Nanobody mutations against a GmrSD C-terminal domain protein

The target is a GmrSD restriction endonucleases C-terminal domain-containing protein from Lactobacillales.

Target sequence: MTESGVSNSILYVNEFLFSLEKGMDFNLNGNIDIEHIMPQSGLNRENIMSDAGLESQEEFRDYAEKLGNKILLESEINRGIGDAWFRTKRENTITSGHGYIGSKFPIAKSLVNYVNDTWTKTDIEVATEKAAKRIADFIFE

Starting nanobody, numbered sequentially along the chain: QVQLVESGGGLVQAGGSLRLSCAASGFTSPILVMAWYRQAPGKEREWVAAILVETGSTKYADSVKGRFTISRDNAKNTVYLQMNSLKPEDTAVYYCYVISSTGYWGQGTQVTVSA

Modelled complex:
């Protein structure tokens, strides 16, 4: 079994740095899960791969684990959204406070109003590049 | 049991200096970030300074850059905020914030800067 390690720590640092960039408060409380924006598994895998523009299971697995696809989320909220795809995760929370709109975490909250209704391979690549640059700028500043 | 003990607040005249300390103990997971926030009466809490423990890299809010210095005693898990050239606008309760397996807040220490 693979434990959370250096990669999980980097997600906490990324969320903190994102909060500073956006002028948001960053308050880590309660039970915290790592949320995959593009789910790493689930009943809709083929549809998710197709919608994201991914062509193989290996590519799907690789992209699911990229830095730009992983965010912090409250465990209770994560349980409520399950393996739902991107539009559903946001729409399901608009009126009830469940899902991303109910989250206190900076990145999840920012995704509520994401410019596109889809979360594709390109979105993951861009988010990964932005997160990596954010972290590198802090480290090498 | 995790504890954060803040100290060093007080009353000081404008132009003066204070040094805040936050001693962290009881952590079983690695400390990732140590930071200072502040909250003035009637205002939202705002970030002041941070240090990334692994690298020693620091970052500051624009309003304090050049006047405040965050530092860490590697041997004791203690973070400091050296506050120089204090202004009445710096008056606030200052909070230590530590990111590890989750986030931990100190109880706060009052800093009052008189004109």
């Amino acid at each position: 079994m693979t434990e959370s390690g250096v990669s999980n720590s980097i997600l906490y640092v990324n969320e903190f740095l994102f909060s500073l960039e956006k002028g948001m408060d960053f308050n880590l409380n309660g039970n915290i899960d790592i949320e995959h924006i593009m789910p790493q598994s689930g009943l809709n895998r083929e549809n998710i791969m197709s919608d994201a523009g991914l062509e193989s299971q290996e590519e799907f697995r690789d992209y699911a684990e990229k830095l730009g696809n992983k965010i912090l989320l409250e465990s209770e909220i994560n349980r409520g959204i399950g393996d739902a795809w991107f539009r559903t995760k946001r729409e399901n929370t608009i009126t009830s406070g469940h899902g991303y709109i109910g989250s206190k975490f900076p990145i999840a909250k920012s995704l509520v109003n994401y410019v596109n209704d889809t979360w594709t391979k390109t979105d993951i690549e861009v988010a990964t590049e932005k997160a990596a640059k954010r972290i590198a700028d802090f480290i090498f500043e | 049991q995790v504890q954060l003990v803040e100290s060093g607040g007080g009353l000081v005249q404008a132009g003066g200096s204070l040094r805040l300390s936050c001693a962290a103990s009881g952590f079983t997971s690695p400390i990732l970030v140590m930071a200072w926030y502040r909250q003035a009466p009637g205002k939202e809490r705002e970030w002041v300074a941070a240090i990334l423990v692994e690298t020693g890299s620091t970052k500051y809010a624009d309003s304090v850059k050049g006047r405040f210095t965050i530092s860490r005693d590697n041997a004791k898990n203690t973070v400091y905020l050296q506050m120089n050239s204090l202004k009445p606008e710096d008056t606030a309760v200052y909070y230590c914030y530590v990111i590890s397996s989750t986030g931990y807040w100190g109880q706060g220490t009052q800093v009052t800067v008189s004109a």

Every structure and binding outcome here is computed, and none has been measured.

The first round makes K59→W in CDR2, and the variant scores far below the starting design, which remains the template. Lysine lies against the target's F138, whereas tryptophan leaves no reliable pose. A rigid double ring may not fit where a flexible chain does.

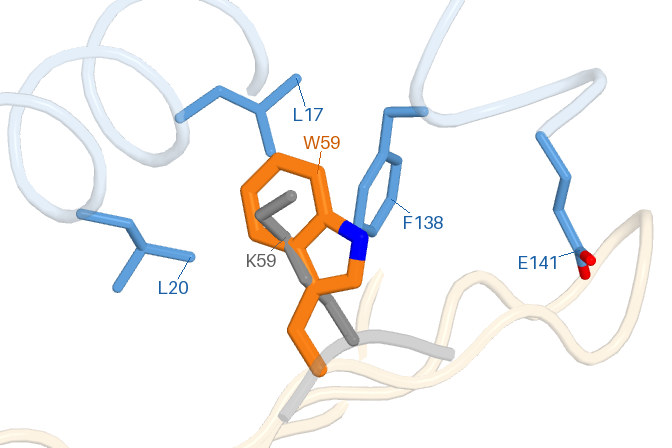
K59→W near the target's L20 and F138, with the old side chain gray, the new one orange and target residues blue. Dashes in these pictures mark polar contacts in a single prediction; the text goes by what most predictions agree on, which may be fewer bonds.

Y97→I, in CDR3, ranks worse. Tyrosine rests on the target's F26 and hydrogen-bonds to the loop backbone at F26 and L28. Isoleucine touches both residues but cannot make those bonds, and its short, branched shape may be poor compensation.

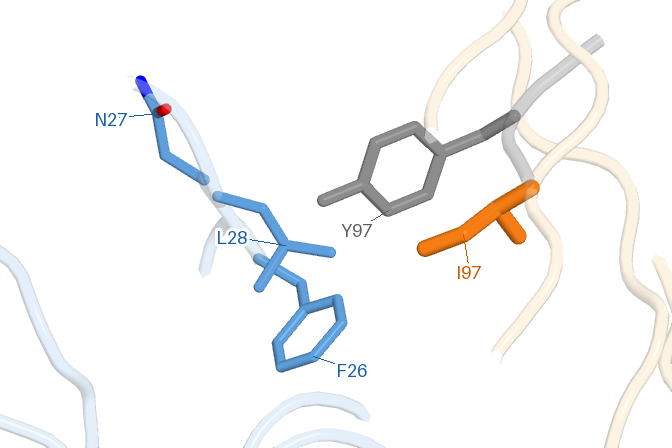
Y97→I beside the target's F26, N27 and L28.

The next round pairs L52→M with T55→K in CDR2, and the result scores above the template. The pose shifts. Methionine keeps leucine's contact with the target's F138 but leaves V13, while lysine trades threonine's contact with I139 for packing and a backbone hydrogen bond at F140. The binder's A35 and Y37 now reach the target's F16. This round cannot apportion the credit, and both mutations enter the template.

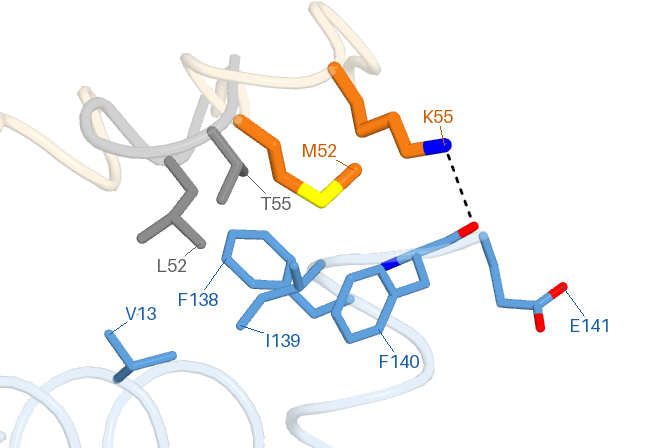
L52→M and T55→K with the target's V13 and residues F138 to E141.

T102→R in CDR3 ranks about level with the template and is not kept. Both side chains lie against the target's Y12, suggesting that the added length and charge offer little here.

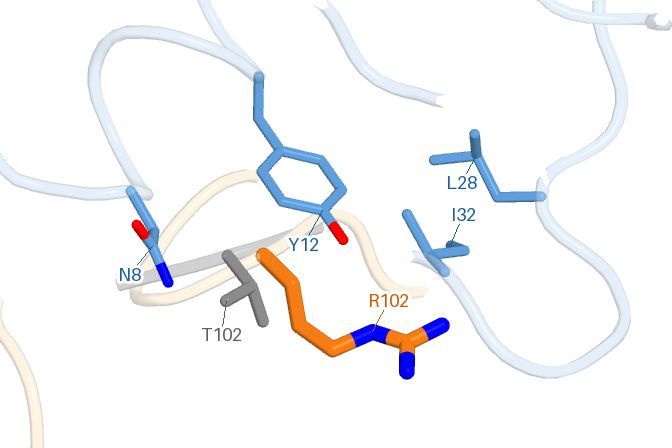
T102→R near the target's N8, Y12 and L28.

The reversion K55→T is predicted to diminish binding. Threonine packs and hydrogen-bonds at the target's I139, giving up lysine's hold on F140. The lysine therefore contributes to the paired gain, perhaps by reaching farther toward the target's C-terminus.

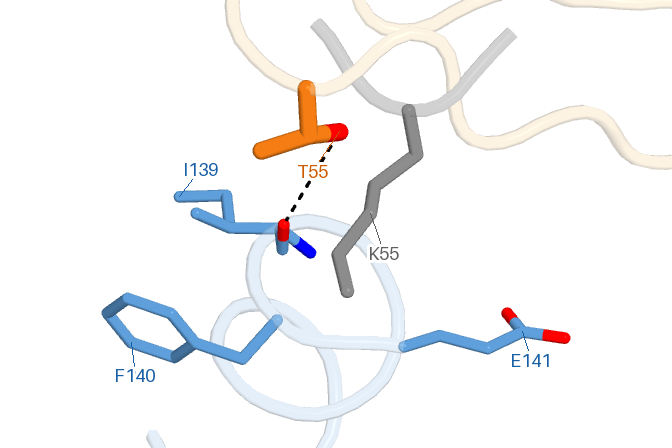
K55→T beside the target's I139, F140 and E141.

The other reversion, M52→L, ranks worse. Leucine touches the target's I139 as well as F138, but the pose moves, parting the binder's V33 from F138 and its A35 from F16. Methionine evidently contributes too, possibly by letting its neighbors settle more closely, and both M52 and K55 stay.

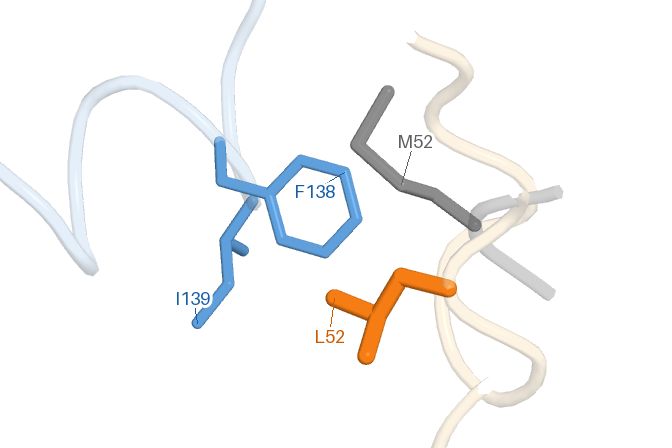
M52→L beside the target's F138 and I139.

With A35→N in CDR1, the design scores far below the template. Alanine sits against the target's F16, and the variant has no dependable pose. A larger, polar amide is probably unwelcome against that nonpolar ring.

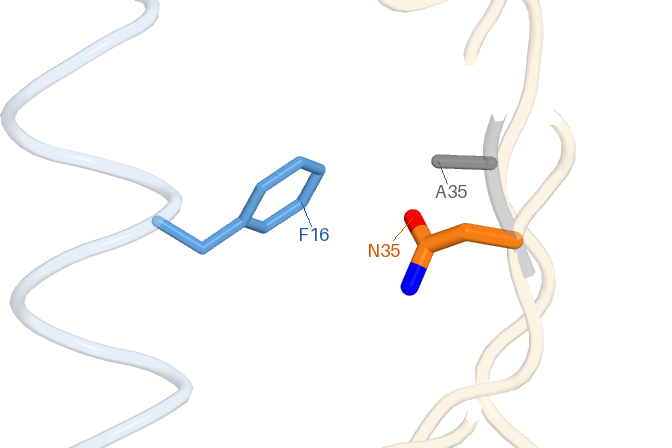
A35→N next to the target's F16.

Combining M52→W with I99→V, in CDR3, ranks much worse. In the template, methionine meets the target's F138 and isoleucine lies across the helix residues Y12, V13 and F16. The variant cannot be placed with confidence. Tryptophan may be too large or valine too small, but the round does not separate them.

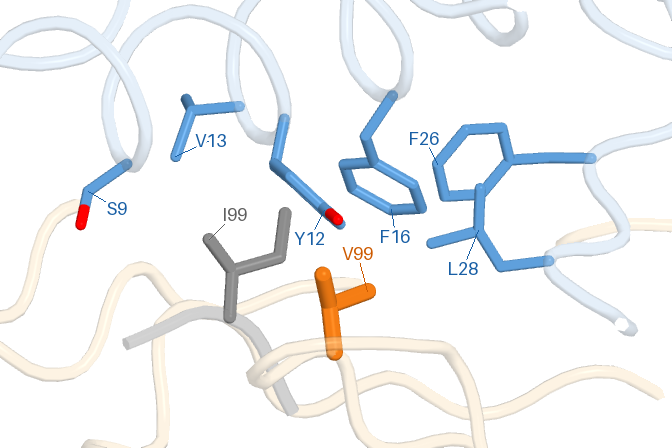
I99→V among the target's Y12, V13, F16 and F26.

M52→Y is predicted to boost binding. Tyrosine retains the contact with the target's F138 and adds I139, while the binder's A50 reaches F138 and its R45 forms a salt bridge with the target's D25. Leucine also touches both F138 and I139, so the advantage may lie in how a flat ring covers them. The mutation joins the template, even though the binder's K55 loses its hydrogen bond.

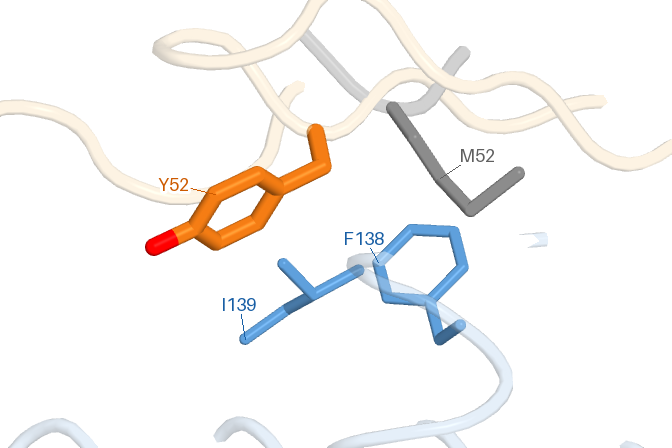
M52→Y against the target's F138 and I139.

V33→A in CDR1, made together with S101→I in CDR3, scores far below the template. Valine spans the target's F16 and F138, while serine only grazes N8, S9 and Y12. No trustworthy pose remains. Lost packing between the phenylalanines and new bulk beside the helix are both plausible causes.

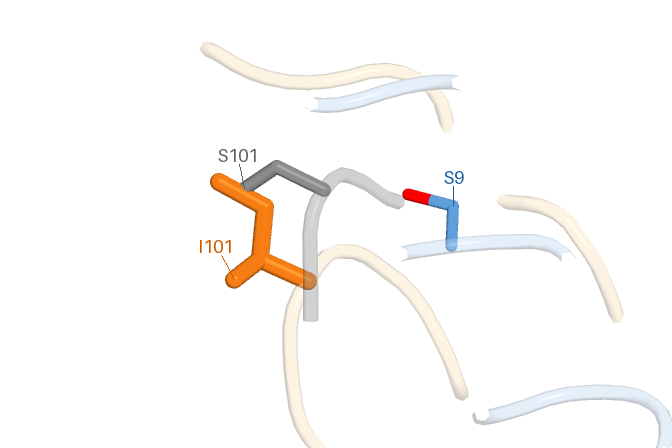
S101→I near the target's S9.

The single mutation I99→F ranks far worse. Isoleucine fits against the target's Y12, V13 and F16, but phenylalanine yields no convincing complex. Since both are hydrophobic, size and shape are the likely problem.

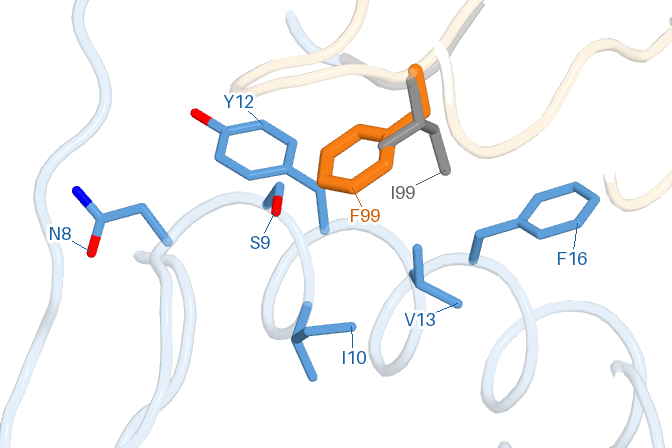
I99→F laid onto the template's pose, near the target's S9, Y12, V13 and F16.

Y97→M scores above the template and is carried forward. By now the tyrosine packs against the target's F16, F26 and L28 without its original backbone hydrogen bonds. Methionine keeps F16 and F26, and the binder's I99 and W105 both gain contact with F26. Unlike the branched isoleucine tried earlier, a long, pliable chain may bridge the two rings while leaving its neighbors room.

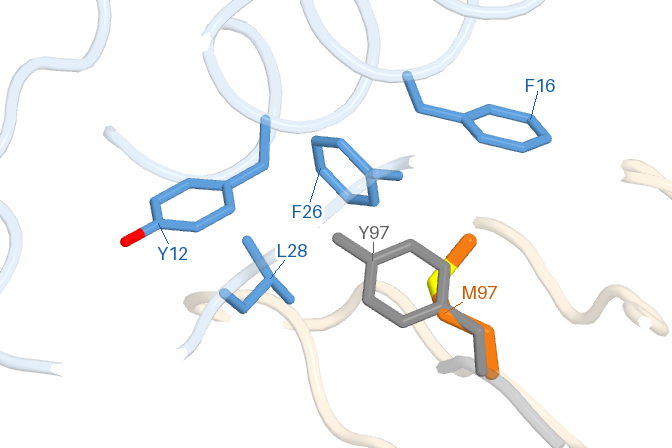
Y97→M among the target's Y12, F16, F26 and L28.

I99→A is predicted to diminish binding sharply. Isoleucine now touches the target's Y12, V13, F16 and F26, and with alanine the pose becomes unreliable. A methyl group presumably leaves this site underfilled, just as phenylalanine may overfill it.

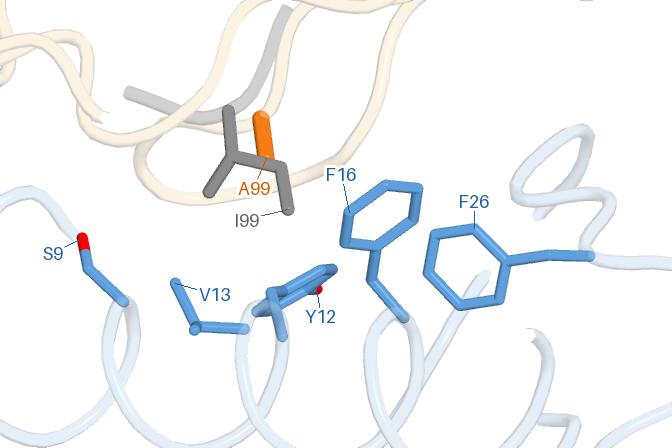
I99→A among the target's Y12, V13, F16 and F26.

The pair S57→G, in CDR2, and I99→Q ranks much worse. Serine hydrogen-bonds to the target's backbone at F138 and I139, which glycine merely brushes. Glutamine keeps the target's F26 but loses the helix contacts that isoleucine makes. Either loss could account for the decline.

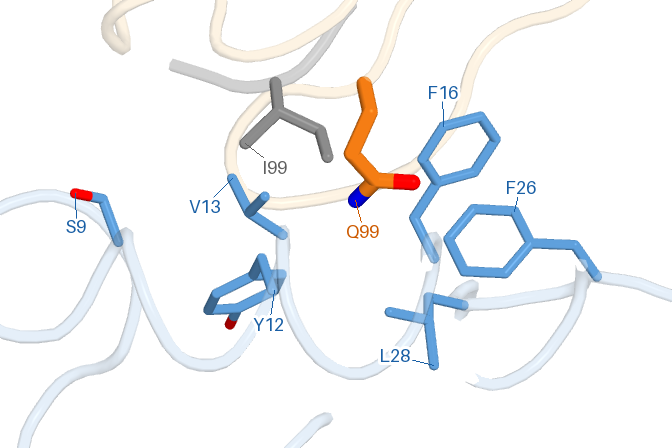
I99→Q near the target's Y12, V13, F16 and F26.

Making A50→I and S57→T together in CDR2 gives a design that scores well below the template. Alanine touches the target's F16 and F138, whereas isoleucine touches F16 and L20. Threonine bonds to the backbone at E141 instead of F138 and I139, and the binder's A35 and W47 come away from F16. Added bulk may push the surfaces out of register, though neither mutation is tested alone.

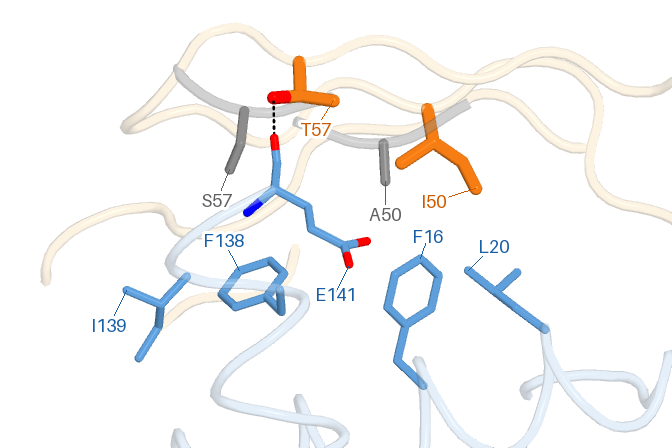
A50→I and S57→T with the target's F16, L20, F138, I139 and E141.

In CDR3, S100→R ranks worse. Serine scarcely meets the target's S9, and the arginine hydrogen-bonds to it only through its own backbone. The charged side chain finds no partner, and the binder's W105 loses its packing against the target's F26.

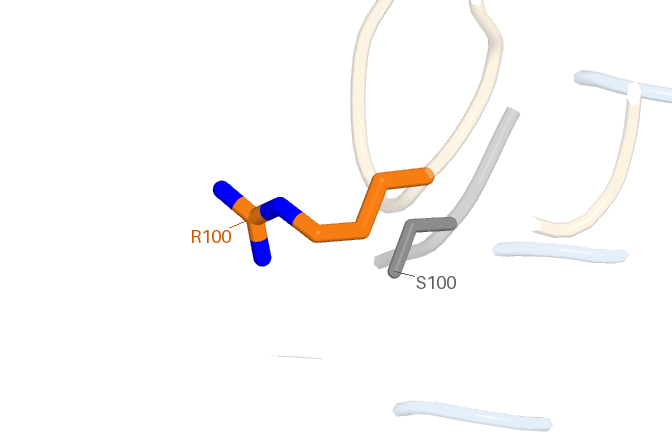
S100→R, with no target residue near enough to be drawn.

S100→K scores below the template. The same backbone bond to the target's S9 appears, while the binder's W105 loses packing with both F26 and L28. Long, basic residues here may disturb CDR3 without adding a useful side-chain contact.

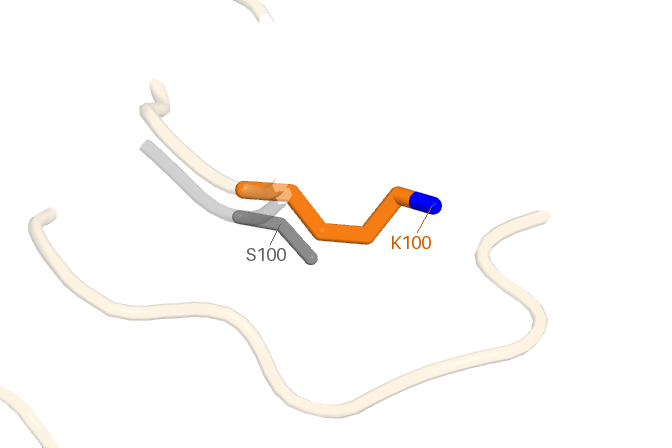
S100→K, with no target residue near enough to be drawn.

A35→N, now on the template carrying Y52 and M97, is predicted to diminish binding. This time a pose holds, with asparagine against the target's F16 in place of alanine. However, the binder's V33 leaves F16, and its I99 and W105 lose packing with F26. The penalty is milder than before, but again suggests a site suited to a small, nonpolar residue.

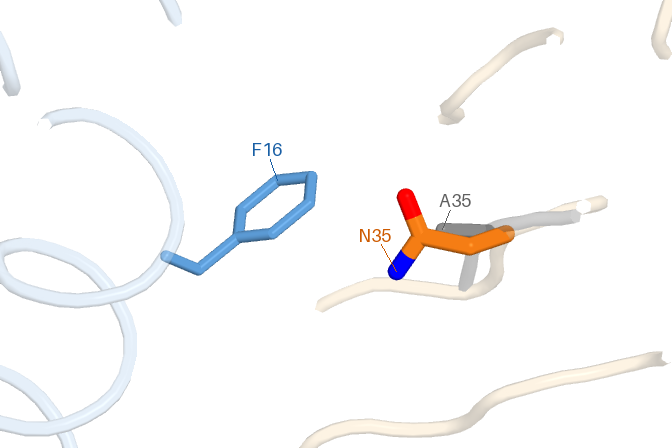
A35→N beside the target's F16.

The best design is thus the template carrying L52→Y, T55→K and Y97→M. It ranks far better than the start, and its interface is predicted with confidence.

Final sequence: QVQLVESGGGLVQAGGSLRLSCAASGFTSPILVMAWYRQAPGKEREWVAAIYVEKGSTKYADSVKGRFTISRDNAKNTVYLQMNSLKPEDTAVYYCMVISSTGYWGQGTQVTVSA

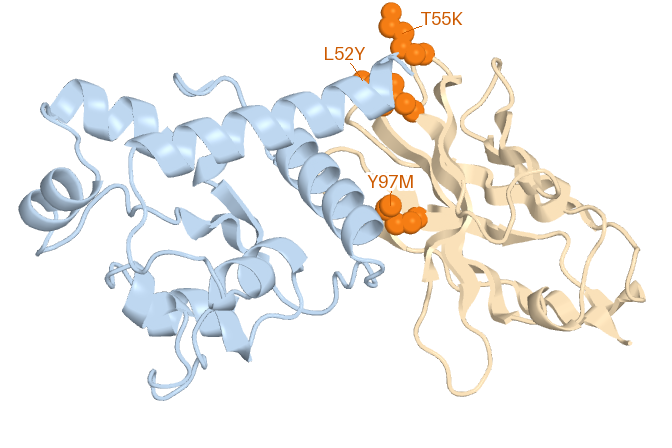
The final complex, with the target pale blue, the binder pale orange and side chains that differ from the start as orange spheres.

The predictions favor a binder that closely covers the target's hydrophobic patch, formed by Y12, V13, F16 and L20 on one helix, the loop residue F26, and F138 and I139 near the C-terminus. At its center they favor a medium-sized aliphatic side chain at binder position 99, flexible methionine at 97 and small alanine at 35. The binder's V33 and A50 touch both F16 and F138, and its S57 bonds to the target's backbone; these look worth keeping, although they are changed only in pairs.

Toward the target's C-terminus, the favored binder residues are tyrosine at 52 and lysine at 55 and 59. The binder's framework completes the modelled interface, with Y37, W47 and W105 on the hydrophobic patch and R45 paired with the target's D25. Position 102 accepts threonine or arginine alike. The predictions disfavor tryptophan at 59, asparagine at 35, isoleucine at 97, long basic residues at 100, and either a much smaller or an aromatic side chain at 99.